# An antibody Fv against an Oceanospirillaceae peptidylprolyl isomerase

The starting design is an antibody Fv that sits on a peptidylprolyl isomerase from Oceanospirillaceae, with VH mainly against helices and VL against neighbouring loops. All structures and binding effects here are computed rather than measured.

Target sequence: MSTIALHHILVKSPLLAEDILRELQLGAEFGDLAAEYSACPSARQQGFAGYHDTDNLPTALVQAIFGQGEQAIAGPYQGPVRTQFGYHIVRSADQVPRPMLFDEQAG

Starting design: VH: EVQLVQSGAEVKKPGASVKVSCKASGYSLSVFQLHWVRQAPGQGLEWIGGIGVRYGKAVYRRKFQGRVTMTADTSTSTVYMELSSLRSEDTAVYYCARLTGEGNLEVWGQGTLVTVSS VL: DVQVTQSPSSLSASVGDRVTITCRSSQSASDGISPYFLSWYLHKPGKAPQLLIYEASQLASGVPDRFSGSGSGTDFTLTISSLQPEDFATYYCMQLDESSDTFGQGTKVEIK

The two are predicted to dock like this:
């Protein structure tokens, strides 16, 4: 059991999800795409859906976040991942750590 | 706001092809998906297929597989639906509609009447 | 392909009546993973269809609250709690199955 920061774009069509992933591969901003297209309320937070216990997330999503499966990759993002909620494009678990931000401010 | 404007009415003979356009405007990003839906006289709404506008990937209803082709011109934000080997039962109003990330068809074009007659 | 069947095909009702329309799908979900992404549309002659309900029960923006949706699995219902003169139209349910849209055959609501 672990807690992760969830960053994702959720859409109901795999065709739209694939197009969004291709835009990410071309350098589009994840937050802009989340705000425009995501069906999740986290669209208002540019795809940041808060901190979640991995036991409370769909297994397929957790596996993708930790780099498992056959998803297409766009930098730190991957997908589409099918869950009971639709199709996700998700950030890998290696996002920016909080201690690093604190250390930068200590100087 | 997203707006969809379709090409004008068409009159065709059986066996011909028709190509209907749908031009999108009023969006800030180029990624979106358009679906085509038709209604023949006295009939209900019938989905034909959908296409991702940016990259042109299409999915067609099995009934239309082999007779329909959807293409996209990203530079003009225009999608085309071409239906070949026309029959009288293809007489209908053809609509394009934008599929949202939430899975609904919220924005619709004005419709294009296609008449197939001998 | 998923088949979606509406009942009744048509009905006549008076202003103020409660109207119930049902929608049944031949399958529970597109691939057995997610629930139905089911929506309801209103269509009047000469006009484009209008979204009423999405995700089975969510009221679309600008739609009066006399419209409501319910249901799960293969059976879904649209209810108009008090029919108004502007509500005579044909109503369609639609199931989104991955990238495919499947419409019911429609229910024509006529005002007596």
């Amino acid at each position: 059991m672990s807690t992760i920061a969830l960053h994702h774009i959720l859409v109901k069509s795999p065709l739209l999800a694939e197009d969004i992933l291709r835009e990410l591969q071309l350098g589009a901003e994840f937050g802009d795409l989340a705000a425009e297209y995501s069906a999740c309320p986290s669209a208002r937070q540019q795809g940041f859906a808060g901190y979640h216990d991995t036991d409370n997330l769909p297994t397929a999503l957790v596996q993708a976040i930790f780099g498992q499966g056959e998803q297409a990759i766009a930098g730190p993002y991957q997908g589409p991942v099918r869950t009971q909620f639709g199709y996700h494009i998700v950030r890998s678990a290696d996002q920016v750590p909080r201690p690093m931000l604190f250390d930068e401010q200590a100087g | 706001e997203v707006q969809l404007v379709q090409s004008g009415a068409e009159v065709k003979k059986p066996g011909a092809s028709v190509k209907v356009s749908c031009k999108a405007s009023g969006y800030s990003l180029s990624v979106f998906q358009l679906h085509w839906v038709r209604q023949a006289p006295g009939q209900g709404l019938e989905w034909i297929g959908g296409i991702g506008v940016r990259y042109g990937k299409a999915v067609y209803r099995r009934k239309f597989q082999g007779r329909v082709t959807m293409t996209a011109d990203t530079s003009t934000s225009t999608v085309y639906m071409e239906l070949s080997s026309l029959r009288s039962e293809d007489t209908a109003v053809y609509y394009c509609a934008r599929l949202t990330g939430e899975g609904n068809l919220e924005v619709w074009g004005q419709g294009t009447l296609v008449t197939v007659s001998s | 392909d998923v088949q979606v069947t509406q009942s009744p095909s048509s009905l006549s009702a008076s202003v103020g009546d409660r109207v119930t329309i049902t929608c049944r799908s031949s399958q529970s979900a597109s691939d057995g993973i997610s629930p139905y992404f089911l929506s309801w549309y209103l269509h009047k002659p000469g006009k484009a269809p209008q979204l009423l309900i999405y995700e089975a029960s969510q009221l679309a923006s600008g739609v009066p609250d006399r419209f409501s949706g319910s249901g799960s699995g293969t059976d879904f219902t649209l209810t108009i709690s008090s029919l108004q003169p502007e509500d005579f139209a044909t109503y369609y349910c639609m199931q989104l199955d991955e990238s495919s849209d499947t419409f019911g055959q429609g229910t024509k609501v006529e005002i007596k």

Numbering is sequential along each chain, and binder residues are marked VH or VL. VH V31, R54 and Y55 gather around target E23, while VH K57 pairs with target E18. Target K12 meets the VH G101 backbone, lies against VL F37 and L96, and forms a salt bridge with VL E55. CDR-L1 reaches target R82 through Q84.

## VH L29Y, VH K57Y and VL L96E

The predicted verdict on VH L29Y and K57Y with VL L96E is strongly detrimental relative to the start. VH K57Y removes the charge paired with target E18, and VL L96E replaces a nonpolar neighbour of target K12. Either loss could matter, but the variant has no reliable pose to show which.

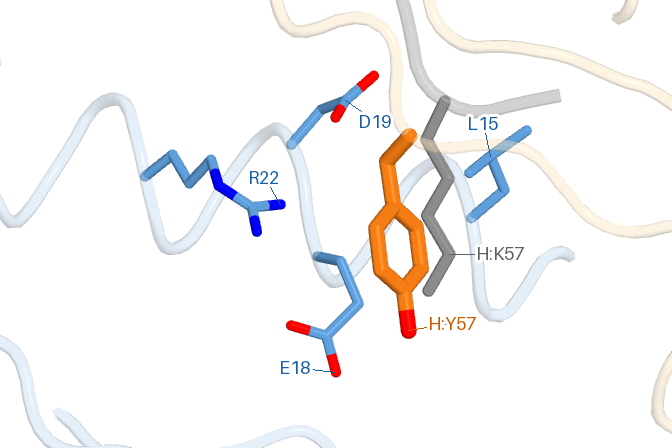
VH K57Y is shown near target L15, E18, D19 and R22, with the old side chain gray, the new one orange and target residues blue. In every panel, a dashed line is a polar contact in that particular model; the text follows the consensus of the predictions, so the two can differ.

## VH G52V, R98W and E102D

With VH G52V, R98W and E102D, engagement with the target likely fades sharply. The first two add bulk where the binder only grazes target D19 and Y37, and the third shortens a side chain resting on target A39. Crowding is plausible, though the new contacts are uncertain.

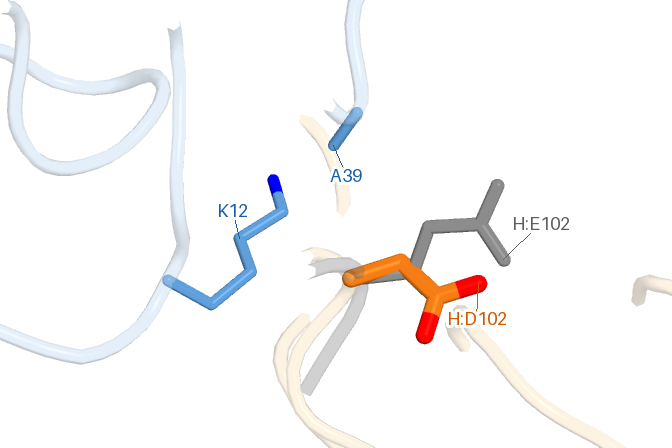
VH E102D is overlaid on the earlier pose beside target K12 and A39.

## VH L29F, V31S and G101N

The thing to know about VH L29F, V31S and G101N is that together they greatly weaken the predicted interaction. Serine offers less surface than VH V31 to target D19, E23 and Y37. Replacing the flexible VH G101 may also strain its backbone hydrogen bond with target K12.

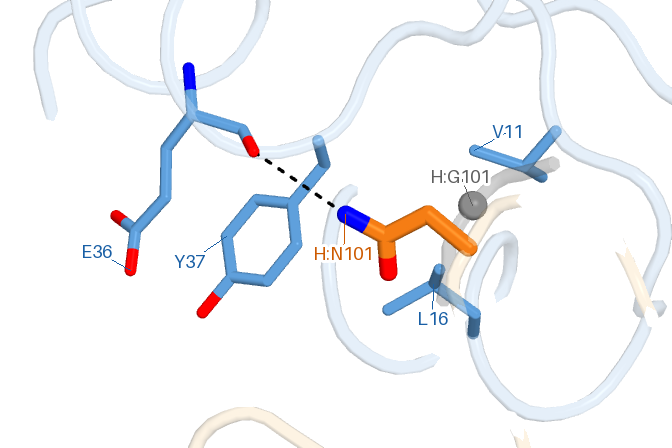
VH G101N is shown with target V11, L16, E36 and Y37.

## VH R54K, VL L96E and VL E98W

For VH R54K with VL L96E and E98W, the computed verdict is highly detrimental. Lysine keeps the charge facing target E23 but has less reach than arginine. CDR-L3 again loses its leucine against target K12 and takes on a large indole, whose placement is unresolved.

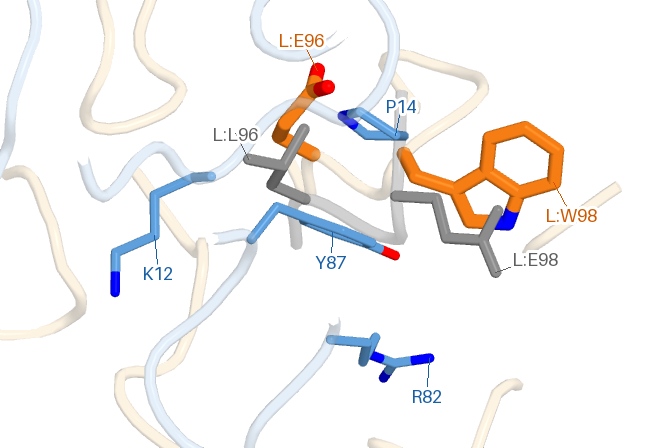
VL E98W and L96E are shown with target K12, P14, R82 and Y87.

## VH G52P, VH R54Y and VL S99I

Engagement by the variant carrying VH G52P, VH R54Y and VL S99I likely falls steeply. Tyrosine cannot reproduce the salt bridge from VH R54 to target E23, and proline may distort CDR-H2. VL S99 starts with only glancing contacts, so its part is unclear.

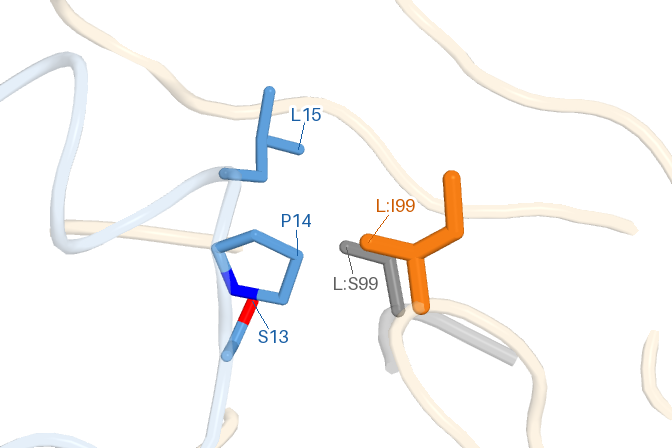
VL S99I is overlaid on the earlier pose near target S13, P14 and L15.

## VH L29F, VL I33F and VL F37Y

Together, VH L29F, VL I33F and VL F37Y greatly weaken the modelled interaction. In the running best, VL I33 rests on target R82 and T83, and VL F37 on target K12 and F85. All the replacements are larger and may fit poorly.

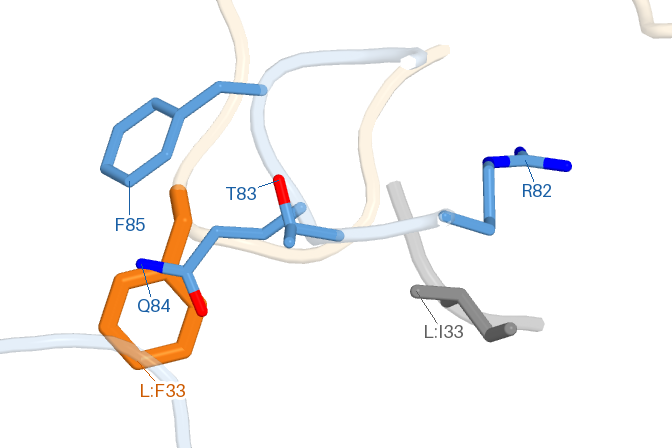
VL I33F is overlaid on the earlier pose beside target R82 through F85.

## VH V31A, VH R54G and VL S34G

The predicted verdict on VH V31A and R54G with VL S34G is severely detrimental. These mutations trim side chains that respectively lie against target Y37, pair with target E23 and hydrogen-bond to target R82. The combined loss probably matters, though no mutation is isolated.

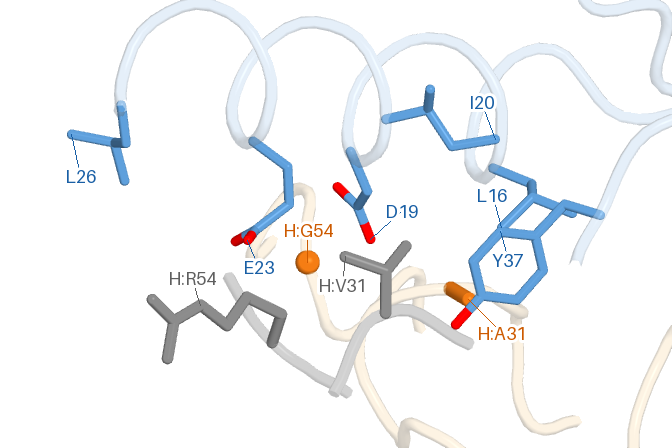
VH V31A and R54G are overlaid on the earlier pose near target D19, E23 and Y37.

## VH G52E, VL L96I and VL S99N

With VH G52E, VL L96I and VL S99N, engagement likely drops far below that of the running best. The new glutamate could be repelled by target D19, or simply lack room where glycine sat. Isoleucine also reshapes the surface offered to target K12.

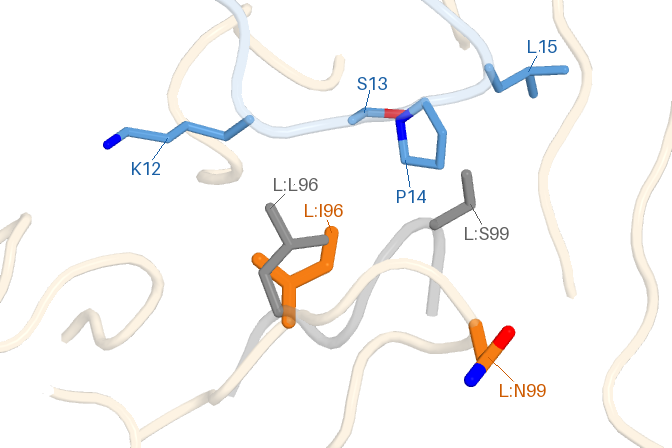
VL S99N and L96I are overlaid on the earlier pose beside target K12 through L15.

## VL S34L, E98A and S99R

The main point about VL S34L, E98A and S99R is that the set greatly weakens predicted binding. Leucine lacks the hydroxyl of VL S34, a hydrogen-bond partner of target R82. CDR-L3 also becomes more positive, which may suit target K12 and R82 poorly.

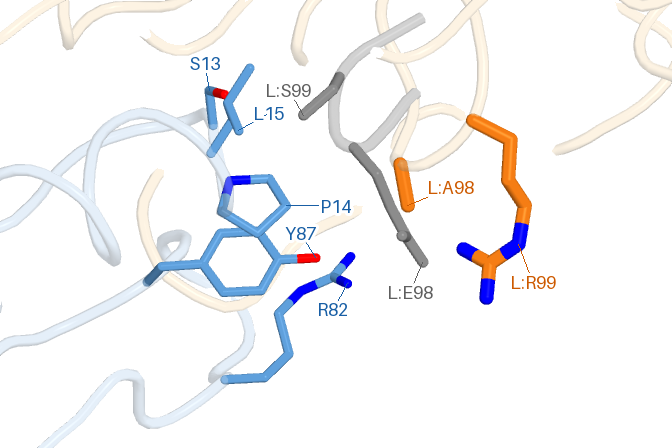
VL E98A and S99R are overlaid on the earlier pose near target P14, L15, R82 and Y87.

## VH S28D, G52A and T100V

For VH S28D, G52A and T100V, the modelled verdict is strongly detrimental. VH S28 and T100 have no persistent target contact, and VH G52 only brushes target D19, so contacts explain little. An effect on loop shape is possible.

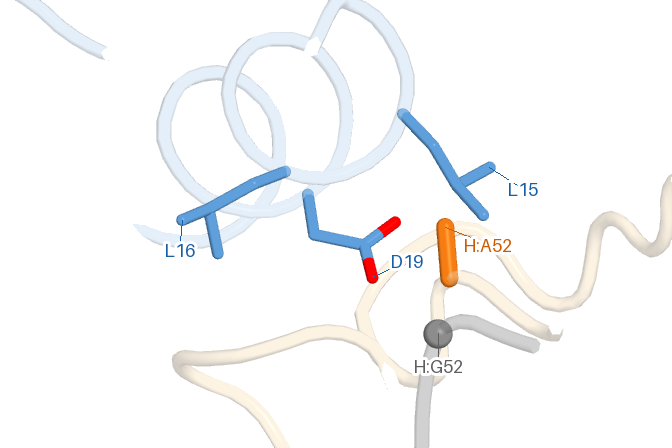
VH G52A is overlaid on the earlier pose near target L15, L16 and D19.

## VH L99T, VL I33F and VL S99P

Engagement with VH L99T, VL I33F and VL S99P likely fades sharply. VH L99 and VL S99 both skim target S13, while VL I33 sits against target R82 and T83. The ring may crowd that loop, or proline may bend CDR-L3, but no dependable pose separates these ideas.

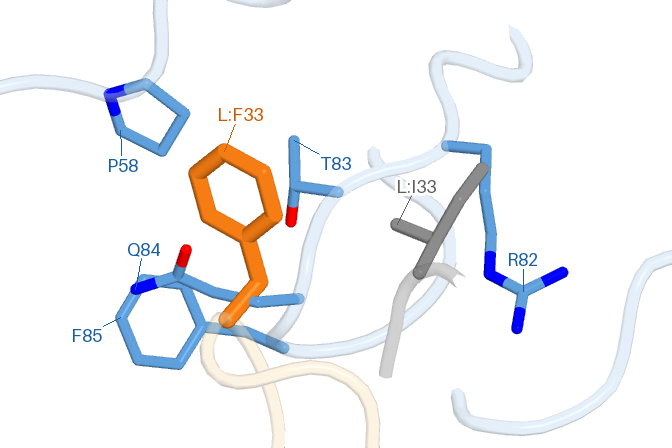
VL I33F is overlaid on the earlier pose with target P58 and R82 through F85.

## VH L29Y, VH G50W and VL F37Q

Combining VH L29Y, VH G50W and VL F37Q greatly weakens the computed interaction. Glutamine removes the aromatic face presented to target K12 and F85. The VH mutations add large rings at positions with no stable target contact and could disturb the binder itself.

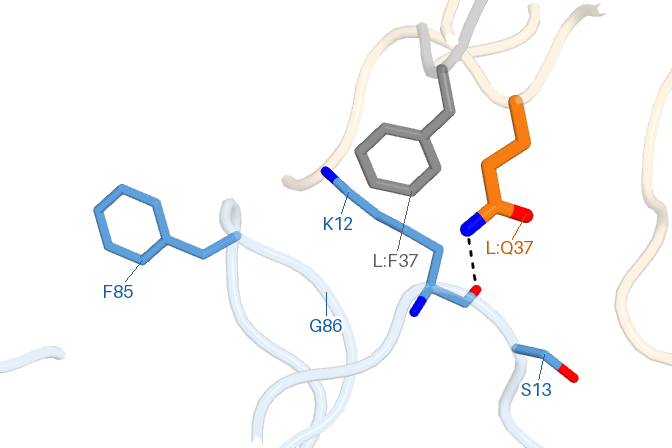
VL F37Q is shown with target K12, S13, F85 and G86.

## VH F32P, Y55F and G101K

The predicted verdict on VH F32P, Y55F and G101K is highly detrimental. VH Y55 and G101 hydrogen-bond to target E23 and K12 in the running best, and both bonds may be lost. Proline also removes a backbone NH near target Y37 and constrains CDR-H1.

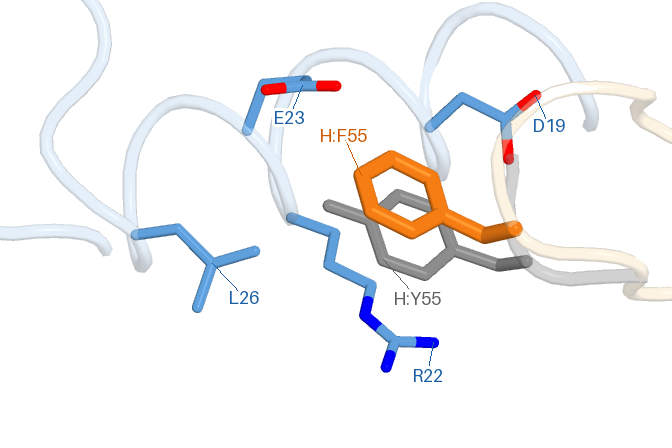
VH Y55F is shown with target D19, R22, E23 and L26.

## VH G52F, VH R54K and VL S99N

With VH G52F, VH R54K and VL S99N, engagement likely declines steeply. Phenylalanine adds bulk near target D19, and lysine alters the partner of target E23. Every variant replacing VH G52 fares badly, suggesting a need for glycine, although other mutations always accompany the change.

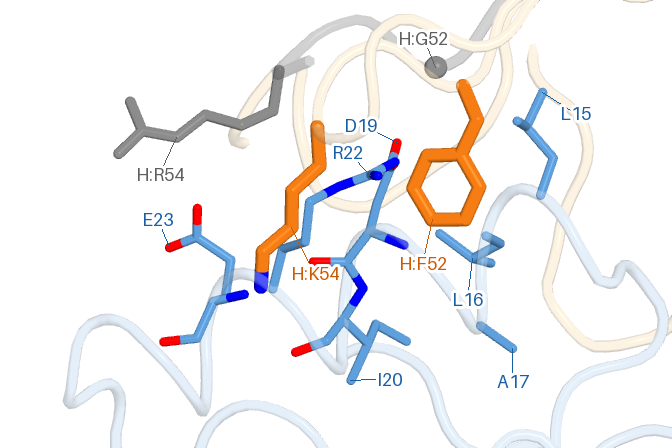
VH G52F and R54K are overlaid on the earlier pose near target L16, D19, R22 and E23.

## VH S30Q, VH K57R and VL E98M

The thing to know about VH S30Q, VH K57R and VL E98M is that together they greatly weaken the predicted interaction. Arginine retains the charge facing target E18, and the other positions begin with marginal contacts, which leaves the result unexplained. The start remains the running best.

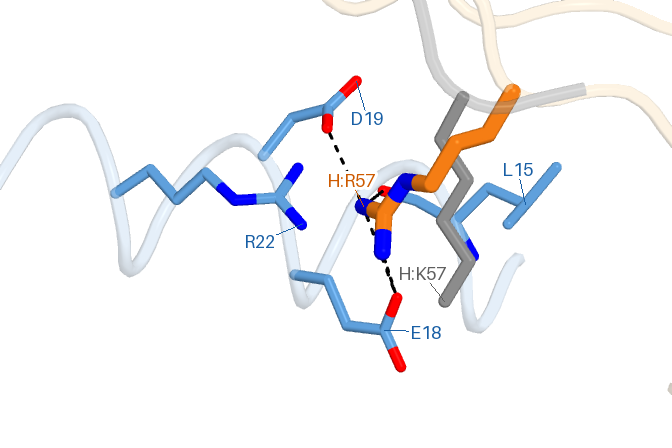
VH K57R is shown with target L15, E18, D19 and R22.

## VH G50N, VL S30F and VL I33T

For VH G50N with VL S30F and I33T, the computed verdict is beneficial, and this variant becomes the running best. VH N50 brushes target L15, and VH Q33 gains contact with target L16. However, VL positions 30 and 33 lose their hold on the target R82 loop, VL D31 loses its salt bridge there, and VH Y55 no longer rests on target E23 and L26. With these losses, contacts do not readily explain the gain.

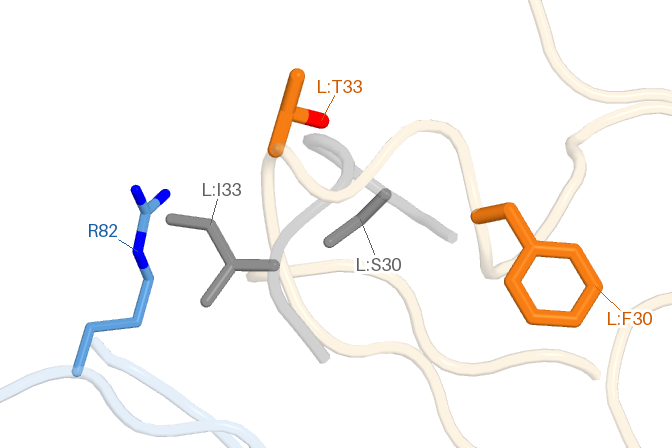
VL I33T and S30F are shown near target R82, with the old binder overlaid on the new pose.

## VH Y55R, VL T33I and VL S99Y

With VH Y55R, VL T33I and VL S99Y, engagement likely fades relative to the new running best. Where tyrosine lay against target D19 and R22, VH R55 keeps touching R22, makes a backbone hydrogen bond to D19 and pairs with target E18. VL I33 regains target R82, and VL Y99 extends the serine's contact with target L15 to P14. These added contacts do not account for the decline, and the variant is set aside.

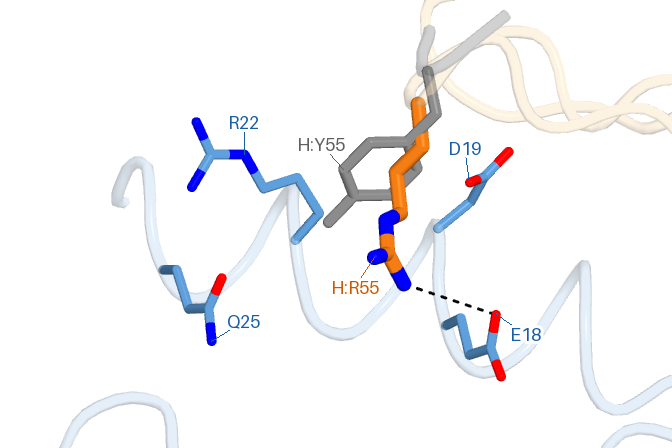
VH Y55R is shown with target E18, D19, R22 and Q25.

## VH F32L, VH Y55R and VL T33I

Together, VH F32L, VH Y55R and VL T33I greatly strengthen the predicted interaction, and all are carried forward. Whereas VH F32 only grazes target Y37, leucine nestles among target L16, D19, I20, E23 and Y37 and makes a backbone hydrogen bond to Y37. Its smaller, branched side chain probably fits between the helices better than a rigid ring.

VH R55 forms salt bridges with target E18 and D19, which tyrosine cannot do, and VL I33 settles on target Q84. Elsewhere, VH L29 and L99 gain target L33 and L16, respectively, while VH Q33 loses its packing with target L15 and L16, and VH K57 with target L15. The preceding variant shares VH Y55R and VL T33I, so the difference points to adding VH F32L, retaining VL S99, or both.

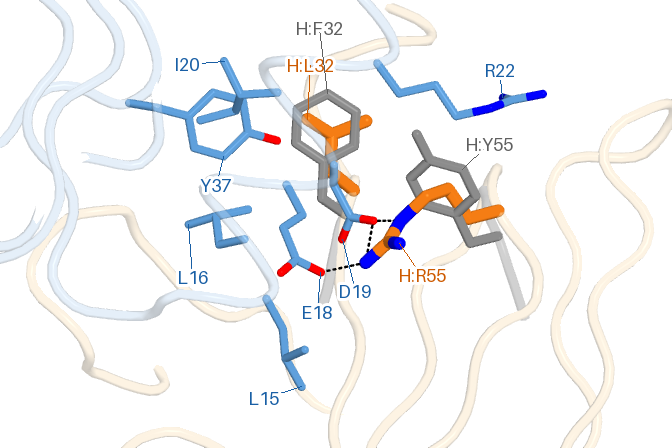
VH Y55R and F32L are shown with target L16, E18, D19, I20, R22 and Y37.

## VH F32L, G50N and Y55R with VL S30F

This last variant is the overall best, with predicted binding far better than the start and a confidently modelled interface. It carries VH F32L, G50N and Y55R and VL S30F, with VL position 33 back at isoleucine.

Final design: VH: EVQLVQSGAEVKKPGASVKVSCKASGYSLSVLQLHWVRQAPGQGLEWIGNIGVRRGKAVYRRKFQGRVTMTADTSTSTVYMELSSLRSEDTAVYYCARLTGEGNLEVWGQGTLVTVSS VL: DVQVTQSPSSLSASVGDRVTITCRSSQSAFDGISPYFLSWYLHKPGKAPQLLIYEASQLASGVPDRFSGSGSGTDFTLTISSLQPEDFATYYCMQLDESSDTFGQGTKVEIK

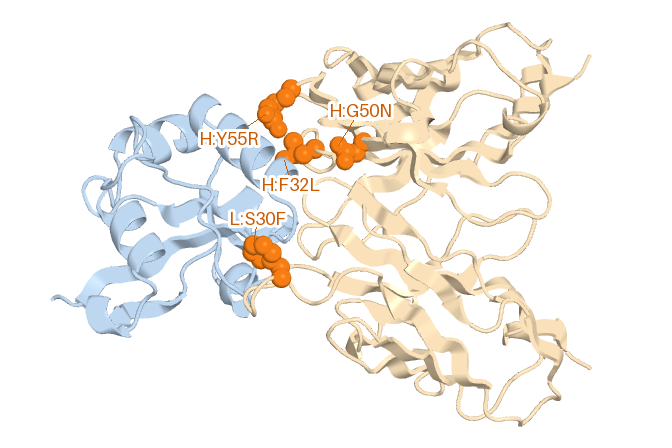
The whole final complex shows the target in pale blue, the binder in pale orange and side chains differing from the start as orange spheres.

## What the target wants from a binder

The predictions favor aliphatic side chains against the target's helices: leucine at VH 32 among target L16, I20 and Y37, supported by VH L29 and L99, with the CDR-H1 backbone hydrogen-bonding to target Y37. They favor arginines opposite the surrounding acids, with VH R54 at target E23, VH R55 at target E18 and D19, and VH R98 at target E36.

On the loops, the preferred model surrounds target K12 with the VH G101 backbone, nonpolar VL F37 and L96, and acidic VL E55. VL F30 and E98 meet target R82, VL I33 meets target Q84, and the small VL S99 lies against target L15.

The predictions disfavor variants that replace VH G52 or G101, give up VH R54, put polar residues at VL 37 or 96, or replace VL E98 or S99. Each of these cautions is inferred from mutations made in combination.